Biochemist: Our target is subunit 9 of NADH dehydrogenase from Alphaproteobacteria, possibly one domain of it, and we start with a 77-residue minibinder.

Target: MSADRGIPDLNNALADALAAIPGVASVVERDGALWADAPLLEVEAMAAAMAGLGIRLGTVTAIPHAGDAESTVIYHYIDEHRVINVKTRTRNGALASLAPFVRAASWAEREIRDLFAVEFPGHPNPVPLIRPDGIDTATLREAMCRPATVTRKPASPLASPSAPRPVARS

Starting binder: GSYSSRDYFFAYIKAYRAIIRLFYLIVYRGYSFEEAEKYAKEKIEQDMSEEEKKILEEMIEALKNNTLAEVLQKFIL

Backbone model:
């Protein structure tokens, strides 16, 4: 049992506010950042809570899961002093779009869709950003779950390299 | 100066975007892993701090024996 009853700091108050967001299961402080584990995150409620706290979205990243269609998705919120990471996961390869509530999420969600085959229902502009024509996202995602040292052409050869290839020296 | 966890996350995000670009080059542009490493050193790392380069280079080294998914999981903390 800890005897330390120090005055709550800003992290404790913020952690309590984050824990109140529907779908947040736990909040921990780790190396000066906050990590909210939210496998059932309700993105509209998160957007409202963060706006009320004056905390802005920095970016969104994702990590595909090997062996299934799911991905971990992390919303990186930022204030002047810290990073607030809200970690969730897709269900059936999908996660409700944050973009209708936080414009800053739009580009990152389009990128994640193209790279990791995550669907974002409700996205206001689901146009591909970087996916080559003729290659479905499931094929790209599978390639990202294989060792990177295995070079493999996509199933569709429509995307010819237009960038200069490095000159190999033997 | 001290190196804060906030500084680490910004460096991580820059390395995250870089490693995904290298993987795109391998998958869609036909780069070998060695060609992607050379591209990183010549085109990407010159715009990175020493800490950002360190994270990226550790990710590249980890890719030699792991999938991209495994590497990203390891470095996100």
């Amino acid at each position: 049992m800890s005897a330390d009853r120090g005055i709550p700091d800003l992290n404790n108050a913020l952690a309590d506010a984050l824990a109140a967001i529907p779908g947040v299961a736990s909040v921990v402080e780790r190396d000066g950042a906050l990590w909210a584990d939210a496998p059932l995150l309700e993105v509209e409620a998160m957007a409202a809570a963060m706006a009320g706290l004056g905390i802005r979205l920095g970016t969104v990243t994702a990590i595909p899961h090997a062996g299934d269609a799911e991905s971990t998705v992390i919303y990186h919120y930022i204030d002047e002093h810290r990073v607030i990471n809200v970690k969730t996961r897709t269900r059936n390869g999908a996660l409700a779009s944050l973009a209708p509530f936080v414009r800053a999420a739009s580009w990152a969600e389009r990128e994640i869709r193209d790279l990791f085959a995550v669907e974002f229902p409700g996205h206001p502009n689901p146009v591909p950003l970087i996916r080559p024509d003729g290659i479905d996202t499931a094929t790209l995602r599978e390639a990202m779950c294989r060792p990177a040292t295995v070079t493999r052409k996509p199933a569709s050869p429509l995307a010819s390299p237009s960038a200069p290839r490095p000159v190999a020296r033997s | 100066g001290s190196y804060s966890s906030r500084d680490y996350f910004f460096a991580y995000i820059k390395a995250y975007r870089a490693i995904i670009r290298l993987f795109y080059l391998i998958v869609y542009r036909g780069y070998s892993f060695e060609e992607a490493e050379k591209y990183a050193k010549e085109k990407i790392e010159q715009d990175m701090s020493e800490e950002e380069k360190k994270i990226l280079e550790e990710m590249i080294e980890a890719l030699k024996n792991n999938t991209l998914a495994e590497v990203l999981q390891k470095f996100i903390l």

What is the site like?

Structural biologist: It spans strands carrying the target's Trp35, Thr61, Ile63 and Ile78, helices carrying Leu115, Leu140 and Met144, and nearby loops. All the structures and binding outcomes here are computed predictions, not measurements.

Biochemist: Each substitution goes into the best binder so far, the parent sequence. The binder's Phe10 rests on the target's Ile78. With histidine in place of Phe10, would binding suffer?

Structural biologist: No, it is predicted to hold steady. Histidine only grazes Ile78, so close packing there seems dispensable. A tie leaves the parent sequence unchanged.

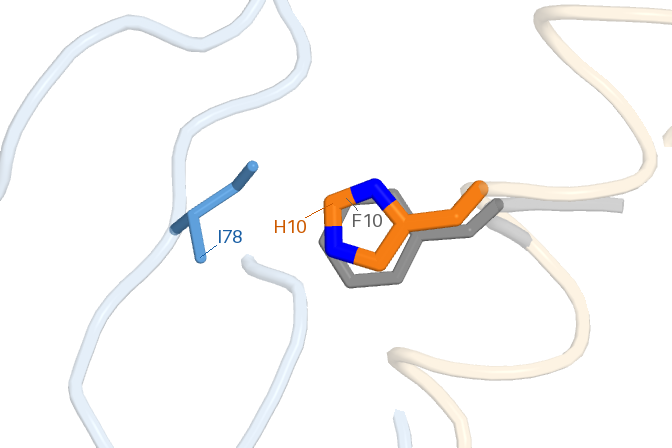
Histidine (orange) in place of Phe10 (gray), with the target's Ile78 (blue). Dashes in these pictures mark polar contacts in a single prediction; the text goes by what most predictions agree on, which may be fewer bonds.

Biochemist: The binder's Leu72, in helix 4, touches the target's Ile63. How does a design with glutamate in place of Leu72 fare?

Structural biologist: It fares worse in the predictions. Glutamate still meets Ile63, but the binder's Ala69 leaves the target's Pro64. A charge probably sits poorly against this hydrophobic patch.

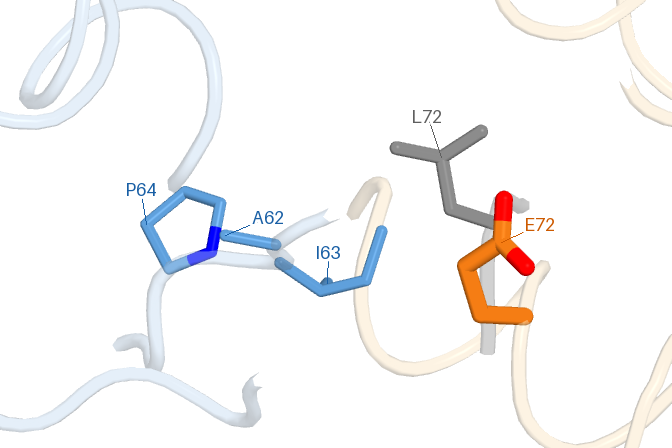
Glutamate in place of Leu72, with the target's Ala62, Ile63 and Pro64.

Biochemist: Next door, the binder's Gln73 just brushes that same Ile63. Does methionine in place of Gln73 make a weaker or stronger partner?

Structural biologist: Apparently neither, as modelled. Methionine settles against Ile63, while the binder's Arg17 loses its hydrogen bond to the target's Thr59. The gain and loss may cancel.

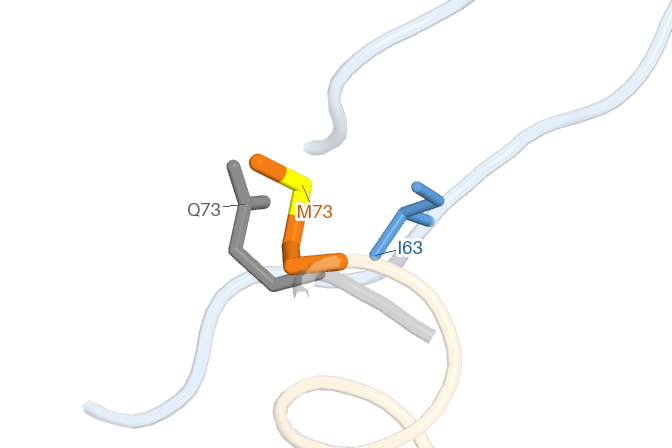
Methionine in place of Gln73, with the target's Ile63.

Biochemist: The binder's loop residue Thr67 lies against the target's Cys145, Arg146 and Pro147. Does tryptophan in place of Thr67 weaken binding?

Structural biologist: Yes, predicted binding is weaker. Tryptophan keeps Cys145 and Pro147 but trades Arg146 for the target's Ala66. This loop may fit best with a small, neutral side chain.

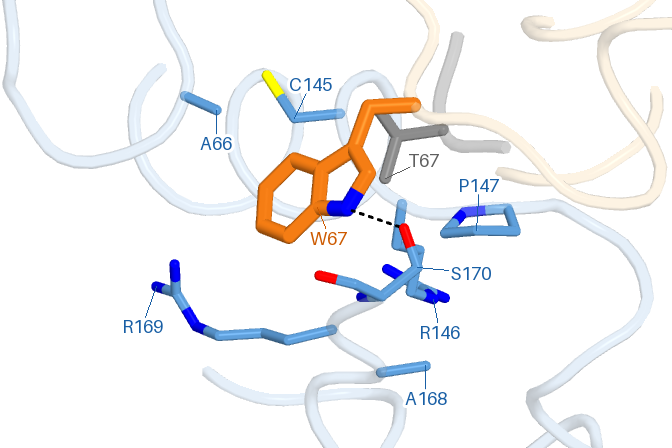
Tryptophan in place of Thr67, with the target's Ala66, Cys145, Arg146 and Pro147.

Biochemist: In helix 3, the binder's Leu63 contacts the target's Ala148. Does arginine in place of Leu63 give better affinity than the parent sequence?

Structural biologist: No, computed affinity is about equal. The binder shifts, and arginine hydrogen-bonds to the target's backbone at Ala143 and Arg146. Those bonds may only repay the lost packing and the cost of shedding water.

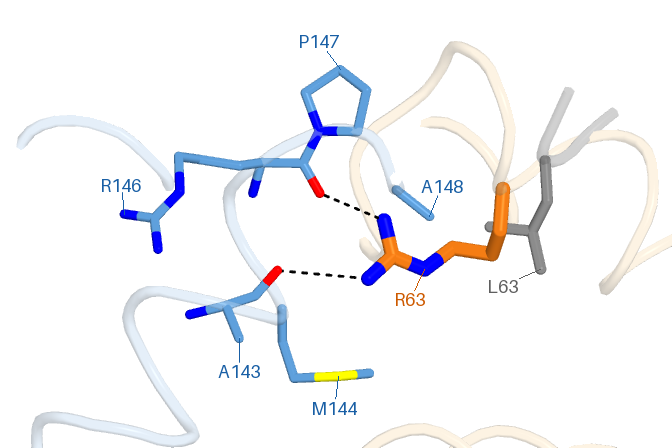
Arginine in place of Leu63, with the target's Ala143, Arg146 and Ala148.

Biochemist: The binder's Val27, in helix 1, nestles against the target's Leu140 and Ala143. Would binding suffer with methionine in place of Val27?

Structural biologist: Yes, it is predicted to suffer greatly. Methionine keeps only Ala143, the binder moves, and its Phe23 and Phe33 come off the target's Ala148. The longer side chain probably pries this region apart.

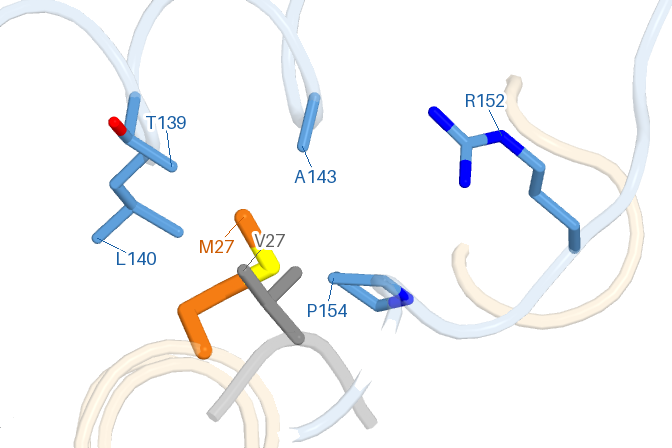
Methionine in place of Val27, with the target's Leu140 and Ala143.

Biochemist: The binder's Tyr31, in a loop, has no lasting target contact. How does glutamate in place of Tyr31 fare?

Structural biologist: About equally, by prediction. Glutamate finds no stable partner either, which is probably why little changes.

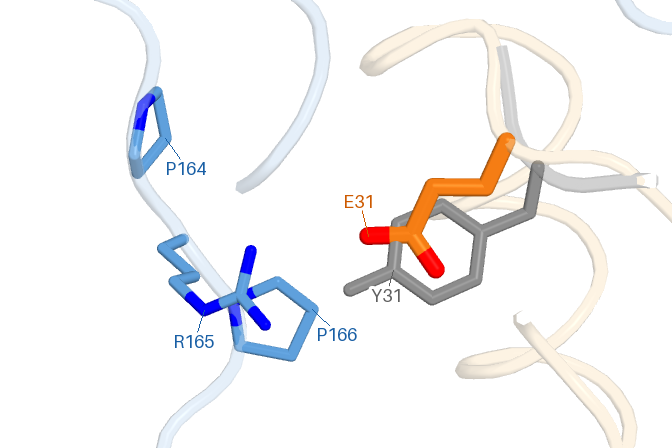
Glutamate in place of Tyr31, with the target's Pro164, Arg165 and Pro166.

Biochemist: The binder's Glu35, in helix 2, also lacks a consistent contact. Is the design with methionine in place of Glu35 a weaker or stronger partner?

Structural biologist: Neither, the predictions suggest. Methionine doesn't engage the target, so its hydrophobic surface presumably goes unused.

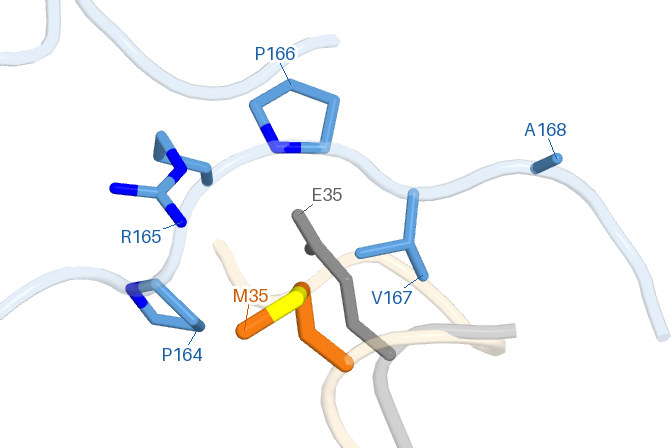
Methionine in place of Glu35, with the target's Pro164 through Ala168.

Biochemist: Back to the binder's Thr67, against the target's Cys145 through Pro147. Does glutamate in place of Thr67 make a weaker binder?

Structural biologist: Yes, weaker as modelled. Glutamate holds none of those contacts, and the repositioned binder loses its Phe23 and Phe33 contacts with the target's Ala148. Since both bulk and charge cost something, threonine's compact, neutral shape seems to suit this spot.

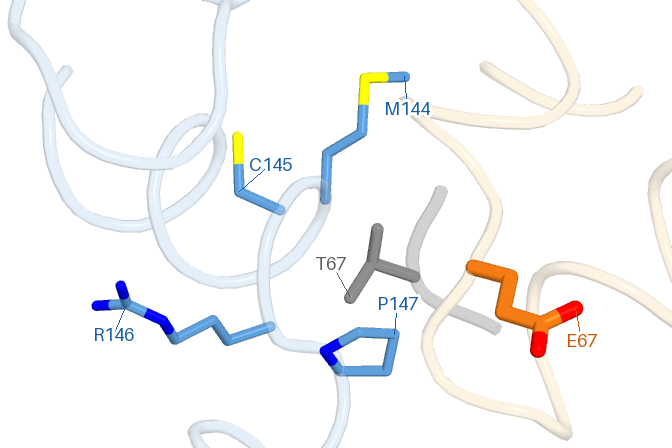
Glutamate in place of Thr67, with the target's Met144 through Pro147.

Biochemist: In helix 1, the binder's Tyr28 lies on the target's Pro132, Ile135 and Leu140. Does lysine in place of Tyr28 improve affinity?

Structural biologist: No, expected affinity is poorer. Lysine touches the target's Ile130 and Pro132 and hydrogen-bonds to its Arg131 backbone, but the binder shifts, its Phe23 and Phe33 again leaving the target's Ala148. A broad ring probably covers this nonpolar patch better than a thin, charged chain.

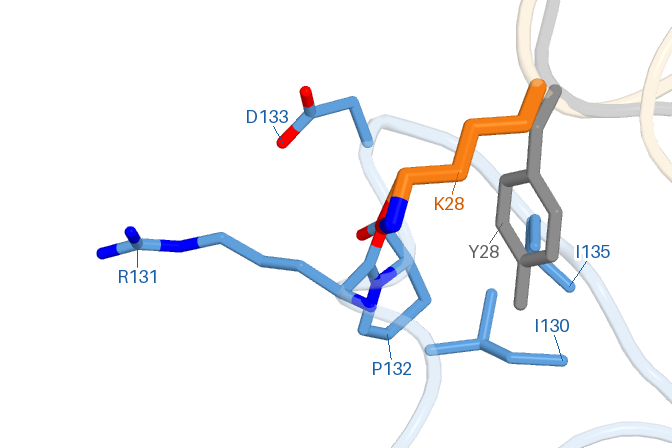
Lysine in place of Tyr28, the old binder overlaid on the new pose, with the target's Ile130, Arg131, Pro132 and Ile135.

Biochemist: Returning to the binder's Tyr31, which has no steady partner, would binding suffer with tryptophan in place of Tyr31?

Structural biologist: No, predicted binding actually improves, and this design becomes the parent sequence. Tryptophan only skims the target's Arg152. The binder resettles, bringing its Ser5, Arg6 and Tyr16 onto the target's Ala33, Ile78 and Phe116, respectively, while giving up some packing on the target's Pro132 and Ala148. The benefit may be indirect; the contacts don't clearly explain it.

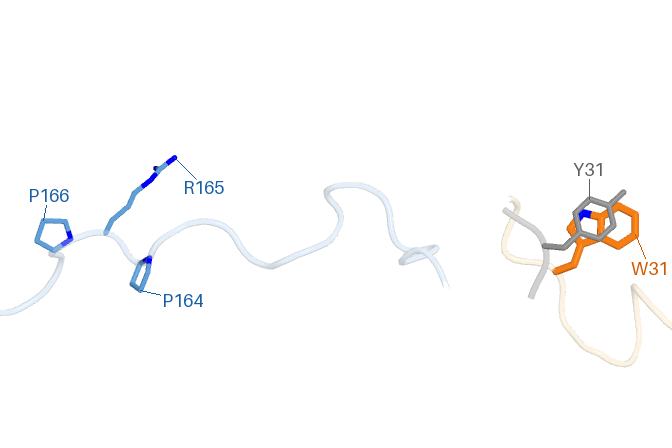
Tryptophan in place of Tyr31, with the target's Pro164, Arg165 and Pro166.

Biochemist: In helix 4, the binder's Ala69 now touches the target's Pro64 and shares a backbone hydrogen bond with its Met144. How does valine in place of Ala69 fare?

Structural biologist: Far worse, in the predictions. Valine contacts Met144, but the hydrogen bond and the Pro64 contact disappear as the binder shifts. There is probably too little room for a branched side chain where the backbones come so close.

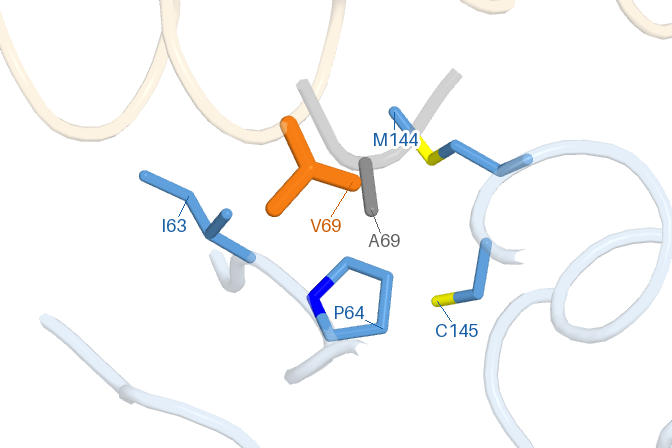
Valine in place of Ala69, with the target's Pro64 and Met144.

Biochemist: Further along that helix, the binder's Ile76 meets the target's Trp35, Ile63 and Ile74. Does leucine in place of Ile76 make a weaker or stronger partner?

Structural biologist: Apparently neither, as computed. Leucine keeps Trp35 and Ile74, exchanges Ile63 for the target's His76, and makes a backbone hydrogen bond to the target's Arg30. The patch seems to accept either hydrophobic shape.

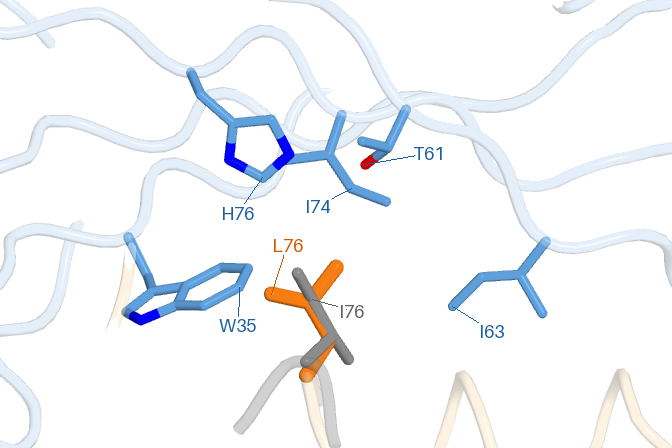
Leucine in place of Ile76, with the target's Trp35, Ile63, Ile74 and His76.

Biochemist: The binder's Ile20, in helix 1, leans on the target's Leu115. Does methionine in place of Ile20 weaken binding?

Structural biologist: No, modelled binding is essentially unchanged. Methionine reaches both Leu115 and the target's Phe116, but the binder's Tyr16 loses Phe116, so the packing may simply be redistributed.

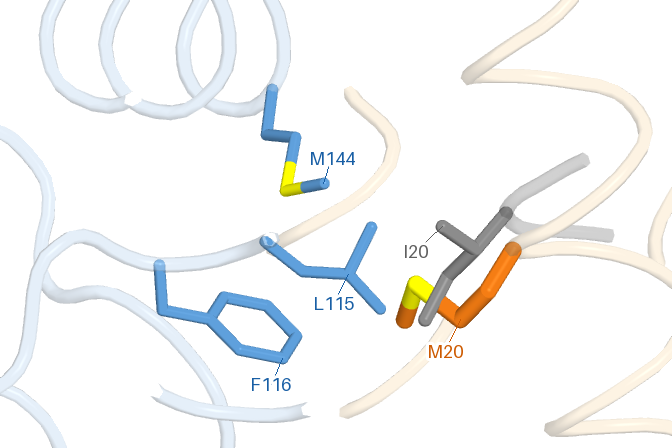
Methionine in place of Ile20, with the target's Leu115, Phe116 and Met144.

Biochemist: A turn later, the binder's Tyr24 rests on the target's Pro132 and hydrogen-bonds to its Asp133. Does glutamate in place of Tyr24 give better affinity?

Structural biologist: No, predicted affinity is poorer. Both interactions go, the binder moves, and glutamate hardly reaches the target's Ile130. Losing the ring probably hurts, and Asp133 may repel the new negative charge.

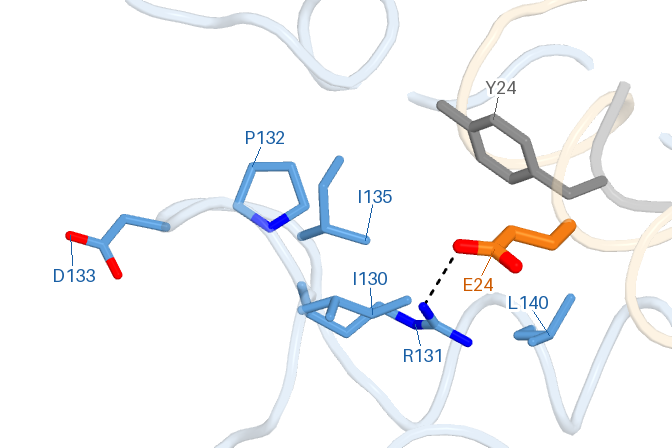
Glutamate in place of Tyr24, with the target's Ile130, Pro132 and Asp133.

Biochemist: Also in helix 1, the binder's Tyr16 contacts the target's Thr61 and Phe116 and hydrogen-bonds to its Ala62 backbone. Would binding suffer with glutamine in place of Tyr16?

Structural biologist: Yes, it is expected to suffer badly. Glutamine makes only glancing contact with Thr61 and Ala62. It can form hydrogen bonds, but apparently lacks the reach and flat surface that let tyrosine bond and pack at once.

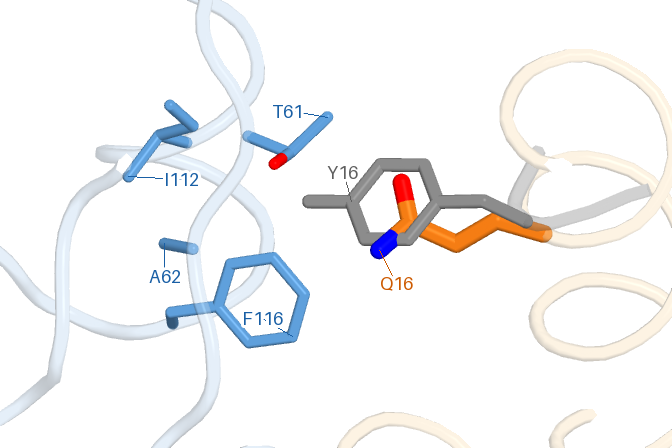
Glutamine in place of Tyr16, with the target's Thr61, Ala62 and Phe116.

Biochemist: At the end of helix 1, the binder's Arg29 forms a salt bridge with the target's Asp133. How does tyrosine in place of Arg29 fare against the parent sequence?

Structural biologist: It fares better in the predictions and is carried forward. Tyrosine gives up the salt bridge and lies against the target's Ala159 and Pro164. The binder's Arg6 and Arg17 gain hydrogen bonds to the target's backbone at Asp79 and Val60, though the binder's Tyr16 leaves the target's Phe116. Burying a ring may be worth more here than an ion pair that competes with water.

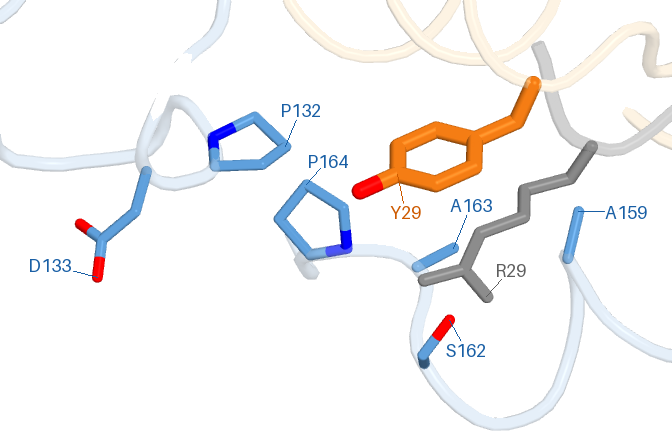
Tyrosine in place of Arg29, with the target's Asp133, Ala159 and Pro164.

Biochemist: Which design is best overall?

Structural biologist: The one combining tryptophan in place of Tyr31 with tyrosine in place of Arg29. Its predicted binding is far better than the starting binder's, and its interface is modelled with confidence.

Final binder: GSYSSRDYFFAYIKAYRAIIRLFYLIVYYGWSFEEAEKYAKEKIEQDMSEEEKKILEEMIEALKNNTLAEVLQKFIL

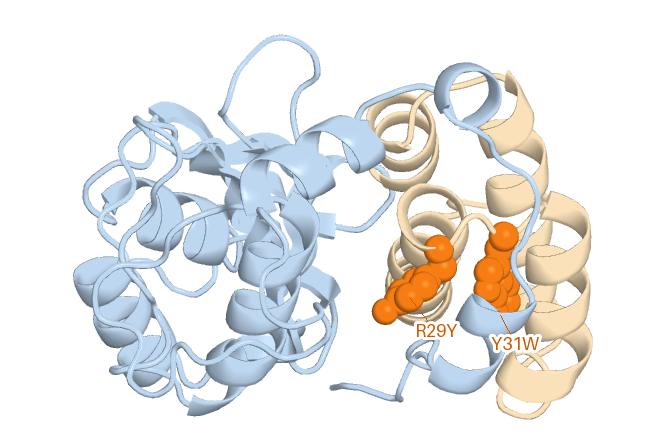
The final complex, with the target pale blue, the binder pale orange, and its substituted Tyr29 and Trp31 side chains as orange spheres.

Biochemist: So what does this target want from a binder?

Structural biologist: The predictions favor aromatic rings along the binder's helix 1: Tyr16 against the target's Thr61 and Ala62, Tyr28 on its Pro132 and Ile135, and Tyr29 on its Ala159 and Pro164. The binder's Tyr24 also appears important, ending up against the target's Leu115, Leu140 and Met144. Tryptophan is favored at binder position 31, for unclear reasons. The binder's Arg6, Arg17 and Arg21 supply polar contacts, including salt bridges from the latter pair to the target's Glu111, though no substitution tests them.

Near the target's Leu140 through Pro147, the predictions favor compact side chains, namely the binder's Val27, Thr67 and Ala69. On the target's strands they favor a hydrophobic residue at binder position 72, and accept isoleucine or leucine at 76.

They disfavor glutamate at binder positions 24, 67 and 72, lysine at 28 and tryptophan at 67. Above all, they argue against losing the ring of the binder's Tyr16 or enlarging its Val27 or Ala69.